Scientist: What is the target, and which part of it does the binder face? The binder is a nanobody, and these are the two chains.
Target sequence: MIAQEELEQVASHVTTHGLSEQVITELKSKFPGKHFTWCMEDDIHTGKPVYQAEAFSIYVVNSKEHCSVLTNDLDSASGYVLAETVVD
Starting nanobody: QVQLVESGGGLVQAGGSLRLSCAASGRTSSLLVMGWFRQAPGKEREFVAAILWGTGTTYYADSVKGRFTISRDNAKNTVYLQMNSLKPEDTAVYYCAATEVLTETYTVETFEYWGQGTQVTVSS

Backbone model:
């Protein structure tokens, strides 16, 4: 379960500090029990973000037994995918 | 699906006040932002105000800051727009809008669900 307040805090942190391994480490520390994955936006082929900004997007996942599935239901979500926007 | 129904529009004199309501129904649990847009005759639909459902953070267009207040009632799945110090240039159809996507910039393209609109007419 991801509260909307948590999602907003994650989005604010990435907006302020950018995406980097350091920022991923900080987010894992702030929200222990949530998974964080960092990728490029073009690695995501299907799905809808829960947060959309110019430099990045956030997707959420539900981890079921042996896989993670993108979802838009925050109540069932257990992790984040932080996707860097491809700059033209 | 999500349905949005606006109410509270009408005719009011300049300097007056009006309160709009927008009730959301259907599959509302994934909504993250609700807001208001308006469209005057011959103009494009423009942003008025938005409220983030979880935190209550609000955003306003510069033209309405200090005069309009957006608020929410989570128990009723309803947002309100309190419009004070109304001017003739506030005359428009006011649309409620909602989205499942948070963003930094709120435009017509960022909102997924729309109400049918309610007319607000401000006479001089």
């Amino acid at each position: 379960m991801i509260a909307q307040e948590e999602l907003e805090q994650v989005a604010s942190h990435v907006t302020t500090h950018g995406l980097s391994e350091q920022v991923i480490t900080e987010l894992k520390s702030k929200f222990p029990g949530k998974h964080f994955t960092w990728c490029m936006e073009d690695d995501i082929h299907t799905g809808k973000p829960v947060y959309q900004a110019e430099a990045f997007s956030i997707y959420v996942v539900n981890s079921k037994e042996h896989c993670s599935v993108l979802t838009n239901d925050l109540d069932s979500a257990s992790g984040y995918v932080l996707a860097e926007t491809v700059v033209d | 699906q999500v349905q949005l129904v606006e109410s509270g529009g009408g005719l009011v004199q300049a300097g007056g006040s009006l309160r709009l309501s927008c009730a959301a129904s259907g599959r509302t649990s994934s909504l993250l932002v609700m807001g208001w847009f308006r469209q005057a005759p011959g103009k494009e639909r423009e942003f008025v105000a938005a409220i983030l459902w979880g935190t209550g953070t609000t955003y306003y267009a510069d033209s309405v800051k200090g005069r309009f207040t957006i608020s929410r009632d989570n128990a009723k799945n309803t947002v309100y727009l309190q419009m004070n110090s109304l001017k003739p240039e506030d005359t428009a159809v006011y649309y409620c809008a909602a989205t499942e996507v948070l963003t930094e910039t709120y435009t017509v393209e960022t909102f997924e669900y729309w109400g049918q609109g309610t007319q607000v007419t401000v006479s001089s």

Colleague: The target is a DUF6129 domain-containing protein from Gammaproteobacteria; DUF marks a domain of unknown function. The site has two parts. One is mostly helical: Gln4, Glu5, Leu7, Glu8, Thr15 and Leu74. The other is a strand, Val50 to Gln52, with flanking loop residues Lys48, Pro49, Ala53 and Glu54. The nanobody's CDR1 and CDR2 face the helical part, while CDR3 runs along the strand. Everything here, structures and outcomes alike, is a plausible but untested prediction from a structural model.

Scientist: The first candidate changes two leucines in the starting nanobody: L32Q in CDR1 and L52P in CDR2. How does it fare?

Colleague: The pair is predicted to be strongly deleterious, so the start remains the best design so far. There, the binder's Leu32 rests against target Gln4 and bonds to it through its backbone, while Leu52 lies against target Glu8. With both mutations the model finds no dependable placement for the binder. Losing two greasy side chains may be part of the reason, though the two can't be separated.

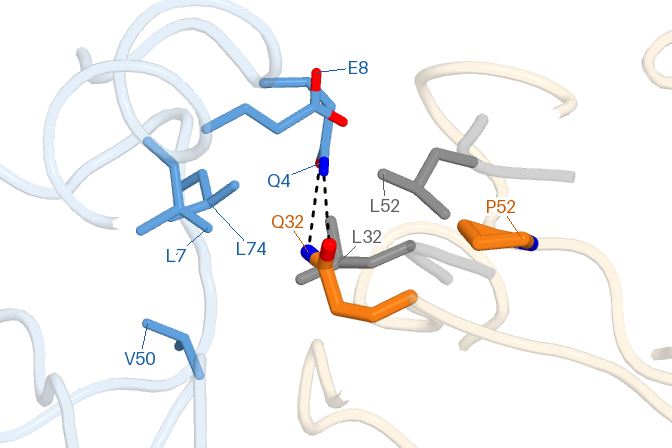
L32Q and L52P beside target residues Gln4 and Glu8, with old side chains in gray, new ones in orange and the target in blue. In every panel, a dashed line is a polar contact in that particular model; the text counts only contacts that most of the models share.

Scientist: Next, from the same start: L32K in CDR1, G54Y in CDR2 and L102V in CDR3.

Colleague: This candidate scores far below the start, which stays in place. Binder Gly54 offers a backbone hydrogen bond to target Gln4. Leu102 sits against target Leu7 and Tyr51, and its backbone pairs with Val50 and Gln52. None of this can be traced in the mutant, whose pose is unreliable. A charge at 32, bulk at 54 and a shorter side chain at 102 could each contribute.

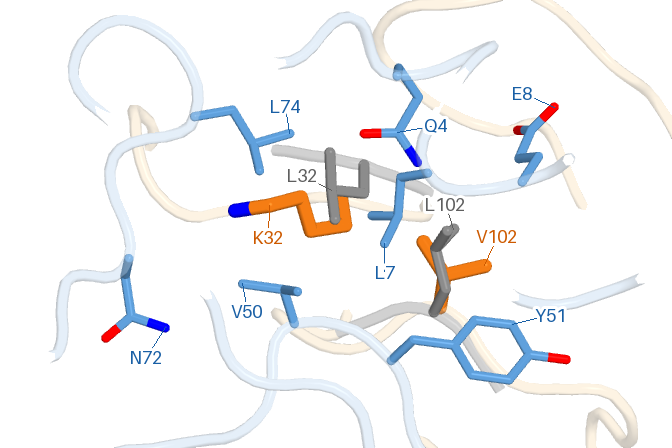
L32K and L102V, drawn with target residues Gln4, Leu7, Val50 and Tyr51.

Scientist: What about L31A in CDR1 with L52M and G54M in CDR2?

Colleague: Strongly deleterious, by the prediction, and the start is kept. Binder Leu31 makes only marginal contact with target Gln4, whereas Leu52 and Gly54 engage Glu8 and Gln4. Methionine is still nonpolar, so lost greasiness doesn't explain the result at 52. At 54, a long side chain replaces none at all, which may crowd the loop. Again the modelled complex is not well defined.

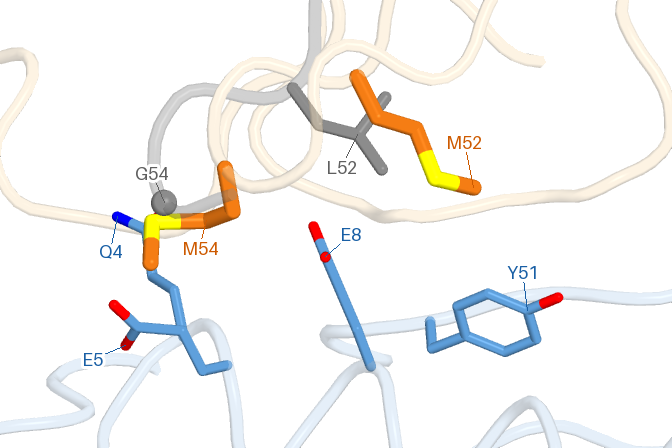
L52M and G54M near target residues Gln4, Glu5 and Glu8.

Scientist: Now a smaller change at one of those positions, G54S, together with L102F in CDR3.

Colleague: It scores far below the best design so far, still the start. The binder's Gly54 backbone bond to Gln4 and the Leu102 contacts with Leu7 and Tyr51 have no trustworthy counterpart in the mutant. Phenylalanine is nonpolar like leucine but larger, so a poor fit at 102 is one possible cause; the serine is another.

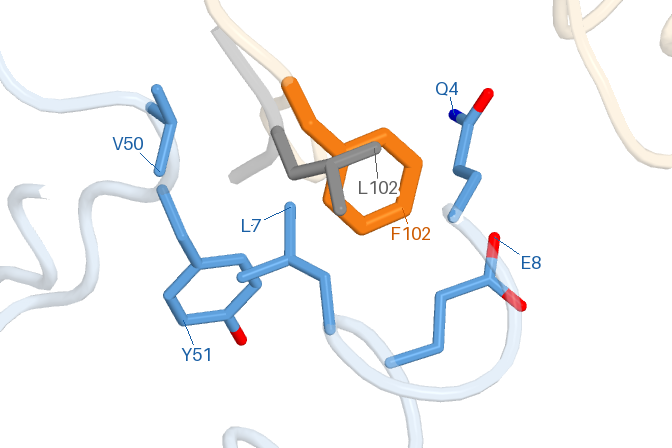
L102F beside target residues Leu7, Val50 and Tyr51.

Scientist: The next candidate carries L52N in CDR2, plus T103L and E112I in CDR3.

Colleague: Predicted to be strongly deleterious; nothing is carried forward. In the start, the side chain of binder Thr103 hydrogen-bonds to the backbone of target Gln52, and Glu112 forms a salt bridge with target Lys48. Leucine can't make the first interaction, nor isoleucine the second, and asparagine is more polar than the leucine beside Glu8. The model can't place this binder firmly, so the shares stay unknown.

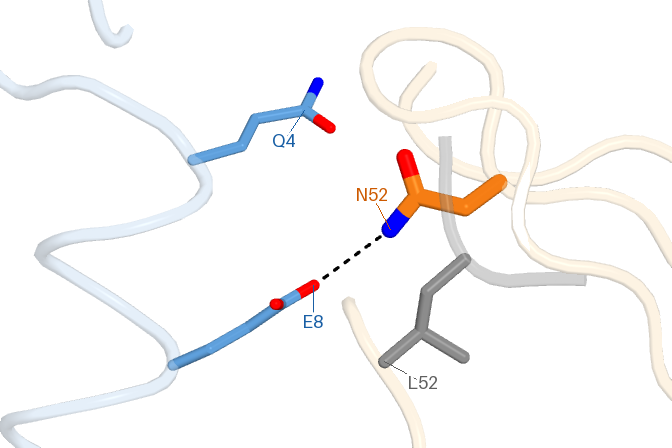
L52N next to target residues Gln4 and Glu8.

Scientist: L32Q returns, this time with V101N in CDR3.

Colleague: The result is again far below the start, which is retained. Binder Val101 sits against target Lys48 and Tyr51, and Leu32 against Gln4. Both mutations swap a nonpolar side chain for a polar amide, which may weaken that packing. The interface can't be read with any certainty afterwards.

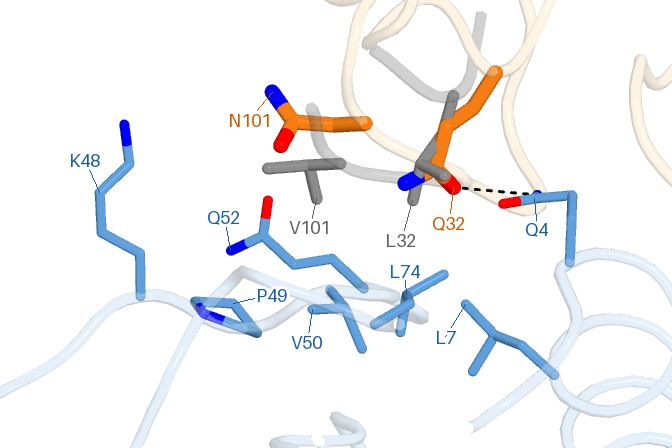
L32Q and V101N, with target residues Gln4, Leu7, Lys48 and Val50.

Scientist: Two neighbours in CDR3 change next: L102N and T103A.

Colleague: The prediction is plainly deleterious, though less severe than those before it, and the start remains the reference. Leu102 fills a nonpolar spot by target Leu7 and Tyr51, which asparagine suits poorly. Alanine lacks the hydroxyl that lets Thr103 bond to the Gln52 backbone. Either loss could matter, but no reliable pose shows which.

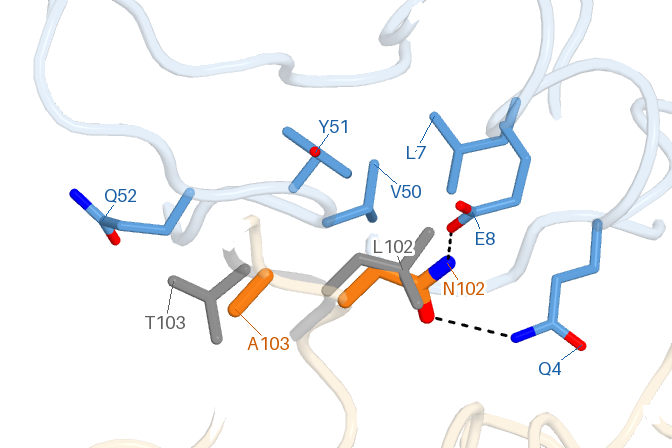
L102N and T103A against target residues Leu7, Tyr51 and Gln52.

Scientist: Staying in CDR3, the next candidate has T103W and E104D.

Colleague: This one is predicted to be beneficial, by a plain margin, and it becomes the best design so far. Trp103 gives up threonine's hydrogen bond but lays a broad aromatic surface against target Gln52. Position 104 already touches Ala53; as aspartate it also pairs backbone to backbone with Gln52, and its side chain bonds to the backbone of target Glu54. Those added contacts may explain the gain, though not which mutation earns it.

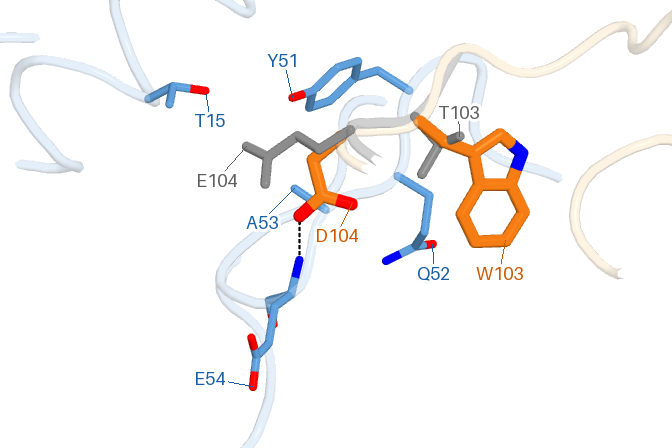
T103W and E104D with target residues Gln52, Ala53 and Glu54.

Scientist: With Trp103 and Asp104 now in place, what do G54R and T57G in CDR2 and D104Y in CDR3 do?

Colleague: Together they are strongly deleterious in the prediction, so Trp103 and Asp104 are kept without them. Binder Gly54 now bonds through its backbone to both Gln4 and Glu8, and arginine adds great bulk there. Tyrosine has no carboxylate to replace that of Asp104. Thr57 has no steady target contact, so its part is unclear, and the mutant's placement is too uncertain to compare.

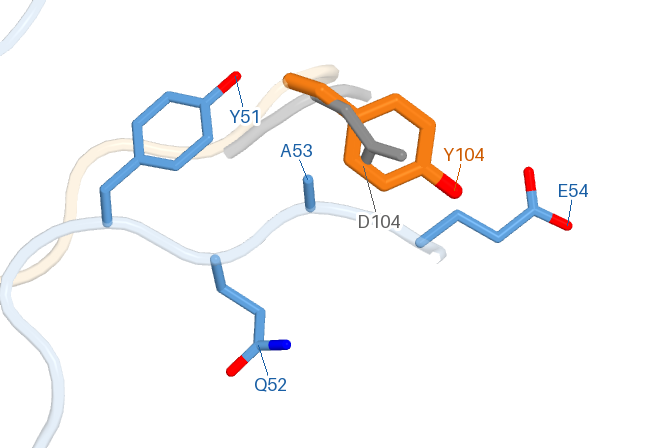
D104Y near target residues Gln52, Ala53 and Glu54.

Scientist: Next come two aromatic swaps: W53F in CDR2 and W103Y in CDR3.

Colleague: The pair scores far above the previous best and replaces it. Yet the contacts hardly move: residue 53 still only grazes target Gln4 and Glu8, and residue 103 still lies against Gln52. Both new side chains are smaller aromatics, so the type of surface is preserved, but the listed contacts don't explain so large a gain.

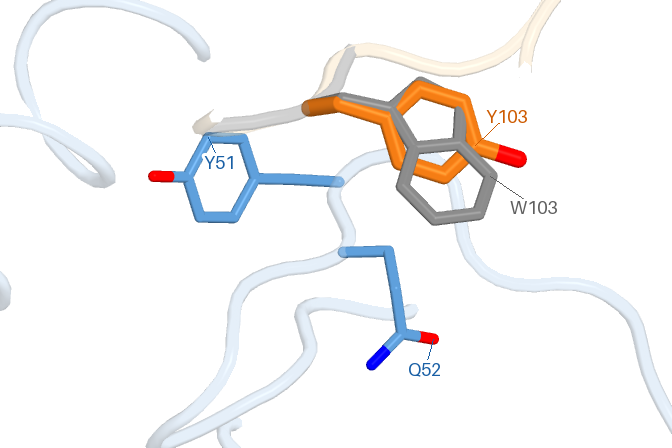
W103Y beside target residues Tyr51 and Gln52.

Scientist: Building on Phe53 and Tyr103, the next candidate tries L32G in CDR1 and F53N in CDR2.

Colleague: Plainly deleterious, by the prediction; Leu32 and Phe53 stay. Here the pose can be read. Gly32 loses the backbone bond to target Gln4 and keeps only slight contact with Gln4 and Glu8, as expected when a side chain disappears. Asn53 touches the target as weakly as Phe53 did. Farther off, the Glu100 salt bridge with Lys48 and Val101's contact with Tyr51 also vanish.

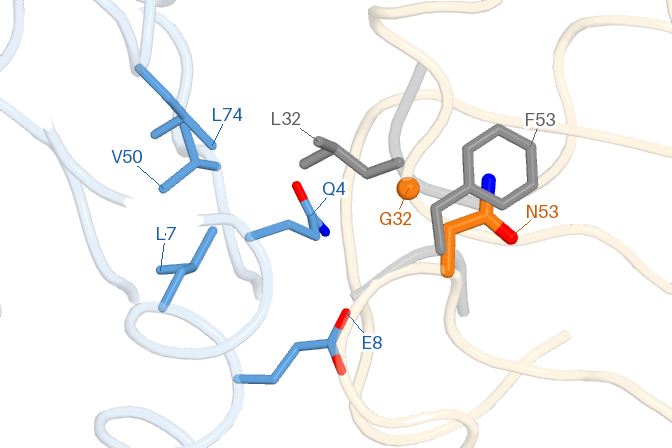
L32G and F53N around target residues Gln4, Leu7 and Glu8.

Scientist: And V101P with Y103G, both in CDR3?

Colleague: Far below the best design so far, which doesn't change. Val101 rests against target Lys48 and Tyr51, and Tyr103 against Gln52. Glycine removes the aromatic ring entirely, while proline restricts the backbone; either may disturb the loop. No settled arrangement emerges for the mutant.

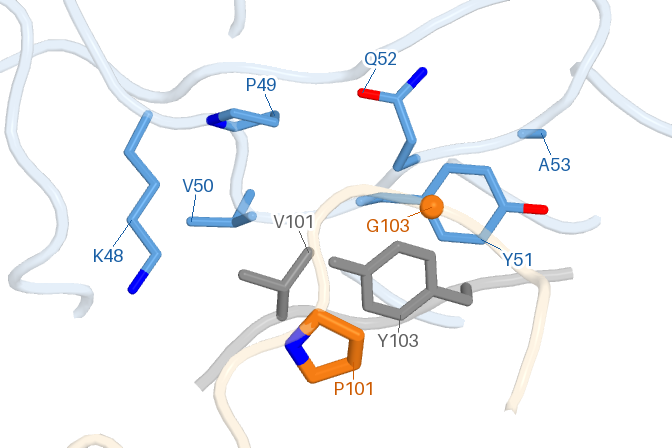
V101P and Y103G laid onto the earlier design's pose, with target residues Lys48, Tyr51 and Gln52.

Scientist: Three changes follow: L31E and L32Y in CDR1, and L52Y in CDR2.

Colleague: The trio is predicted to be strongly deleterious and is dropped. Leu31 and Leu32 lie by target Gln4, and Leu52 by Glu8. A new negative charge at 31, in a region that holds target Glu5 and Glu8, is an unfavourable prospect. Still, the tyrosines could be equally to blame, and the model gives no firm pose to decide it.

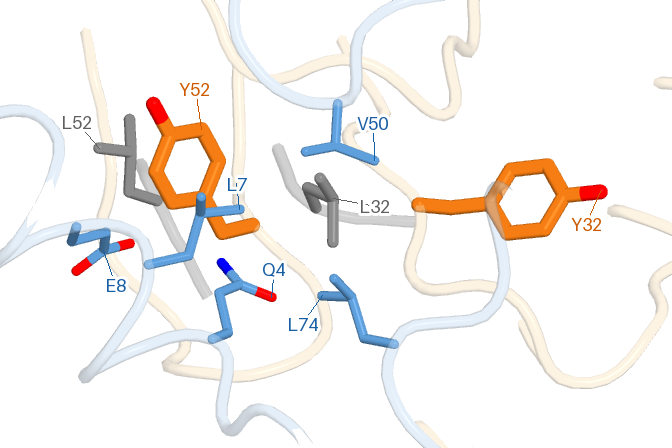
L32Y and L52Y with target residues Gln4, Leu7 and Glu8.

Scientist: What happens with L102M and D104G in CDR3?

Colleague: A plain loss: the candidate scores below the best design so far. Met102 keeps the contacts with Leu7 and Tyr51 and the backbone pairing with Val50 and Gln52, and even reaches target Glu8. Gly104 keeps its backbone pairing with Gln52 but loses Ala53 and the side-chain bond to the Glu54 backbone. Having no side chain at 104 is therefore the likelier weakness, though methionine isn't cleared.

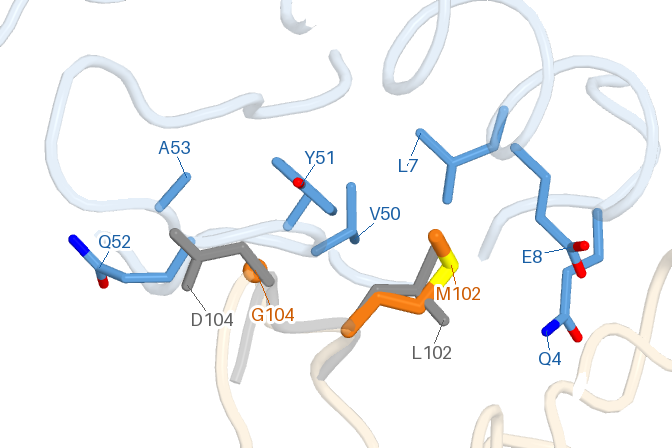
L102M and D104G near target residues Leu7, Tyr51, Gln52 and Ala53.

Scientist: V101P comes back, now with Y103H.

Colleague: Strongly deleterious again in the prediction, and Val101 and Tyr103 remain. Histidine is aromatic too, but smaller and more polar than tyrosine, so it may cover target Gln52 less well. Proline at 101 replaces the valine beside Lys48 and Tyr51. With the binder's position unresolved, the two effects can't be told apart.

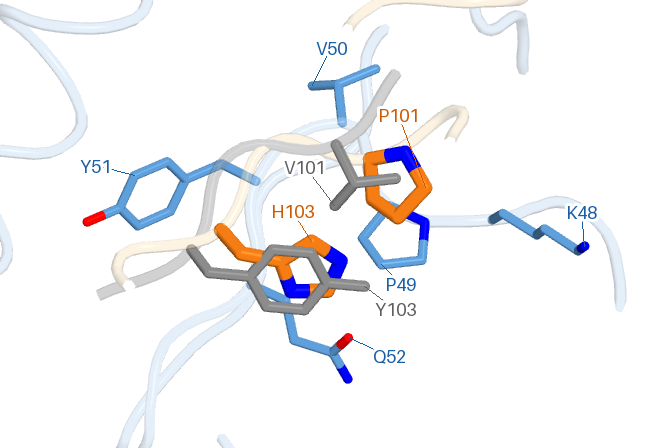
V101P and Y103H by target residues Lys48, Tyr51 and Gln52.

Scientist: The next candidate joins L32W in CDR1 with V101G and D104E in CDR3.

Colleague: It falls far below the best design so far, despite some gains. Trp32 keeps its Gln4 contacts and adds Leu7, Val50 and Leu74. Glu104 reproduces every contact of Asp104. Gly101, however, has no steady target contact, and the Glu100 salt bridge with Lys48 is gone. Those losses may outweigh the new packing, with the missing valine side chain a plausible contributor.

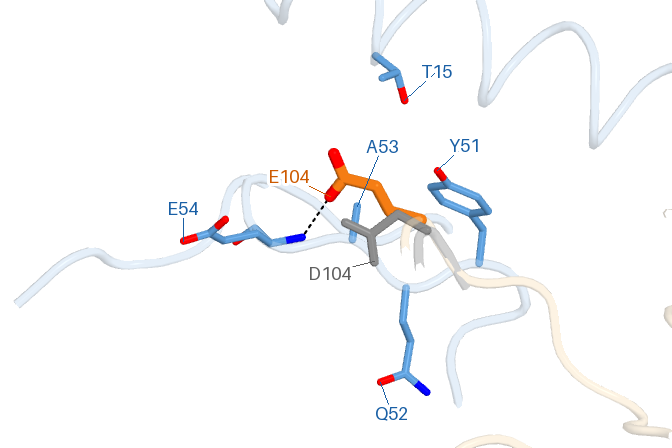
D104E with target residues Gln52, Ala53 and Glu54.

Scientist: Now L52Q in CDR2 with Y103F in CDR3.

Colleague: The prediction is strongly deleterious, and neither mutation is kept. Glutamine puts a polar group where Leu52 lies against target Glu8. Phenylalanine keeps the ring that faces Gln52 but lacks tyrosine's hydroxyl. Either could count, and the blurred pose offers no way to choose.

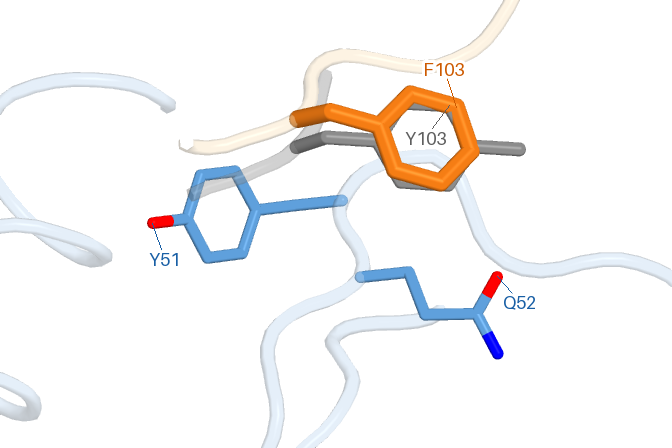
Y103F beside target residues Tyr51 and Gln52.

Scientist: Y103F appears again, paired with G54S in CDR2.

Colleague: It too scores far below the best design so far, which stands. In that design, binder Gly54 bonds through its backbone to target Glu8, and even serine's small side chain may be unwelcome there. Y103F is shared with the previous candidate, but neither tests it alone. The predicted complex is once more ill-defined.

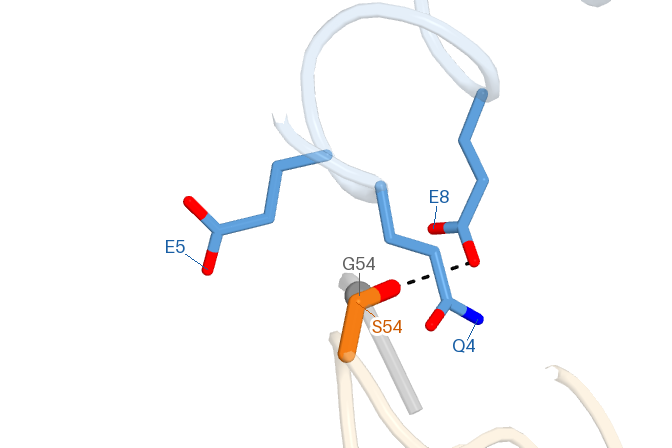
G54S around target residues Gln4, Glu5 and Glu8.

Scientist: Next are L32F in CDR1, and E100D and D104E in CDR3.

Colleague: The combination is predicted to be beneficial, plainly so, and becomes the new best. Phe32 keeps the backbone bond and packing at target Gln4 and adds nonpolar contact with Val50 and Leu74. Asp100 preserves the salt bridge with Lys48, and Glu104 all the contacts of Asp104. Val101 does lose Tyr51. Phe32's extra packing is the clearest gain, but the credit belongs to the set.

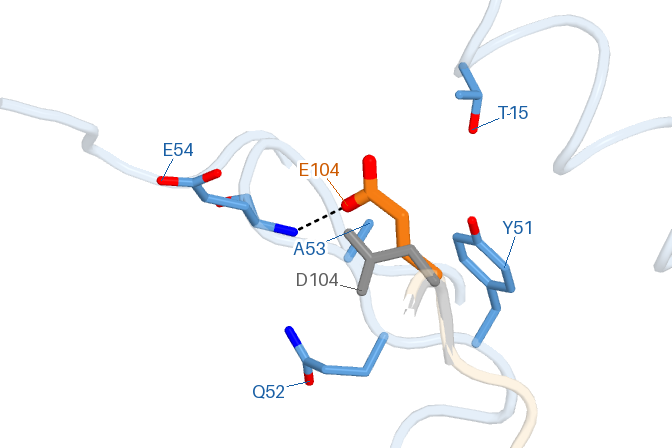
D104E at target residues Gln52, Ala53 and Glu54.

Scientist: Which design stands at the end, and how does it differ from the start?

Colleague: That last candidate is the overall best, predicted to be far better than the start. It carries L32F, W53F, E100D and T103Y; position 104 has returned to its original glutamate.
Final nanobody: QVQLVESGGGLVQAGGSLRLSCAASGRTSSLFVMGWFRQAPGKEREFVAAILFGTGTTYYADSVKGRFTISRDNAKNTVYLQMNSLKPEDTAVYYCAATDVLYETYTVETFEYWGQGTQVTVSS

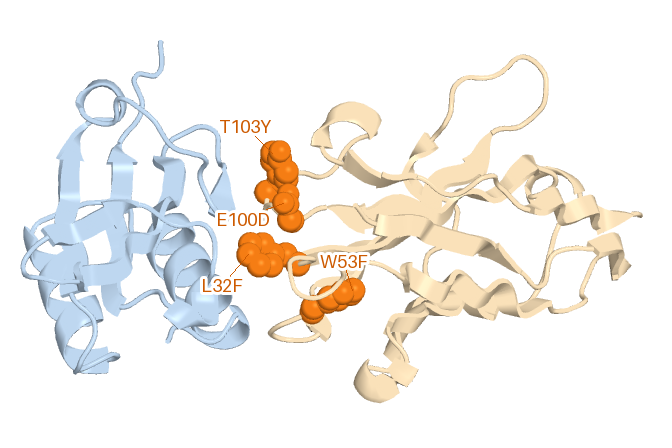
The whole final complex, with the target in pale blue, the binder in pale orange and the changed side chains as orange spheres.

Scientist: So what does this target want from a binder?

Colleague: The predictions favor a nonpolar CDR1 side chain at 32, ideally phenylalanine, reaching Gln4, Val50 and Leu74. Polar, charged or absent side chains there all appear in losing candidates. In CDR2, they favor keeping Leu52 against Glu8 and Gly54 bare: every replacement tried at either position sits in a strongly deleterious candidate. Thr55, never varied, bonds to Glu8 and is worth keeping.

In CDR3, an acid at 100 suits Lys48, and both glutamate and aspartate can form that salt bridge. Val101 and Leu102 are best left as they are, since no candidate that changes them succeeds. Position 103 favors a large aromatic over Gln52, with tyrosine in the best design. Position 104 favors aspartate or glutamate, whose side chain can bond to the Glu54 backbone; glycine and tyrosine there accompany losses.

The things to avoid are bulk at 54, proline or glycine at 101, and polar replacements for the leucines. Because every candidate combines mutations, these are leanings about positions, not measured effects of single changes.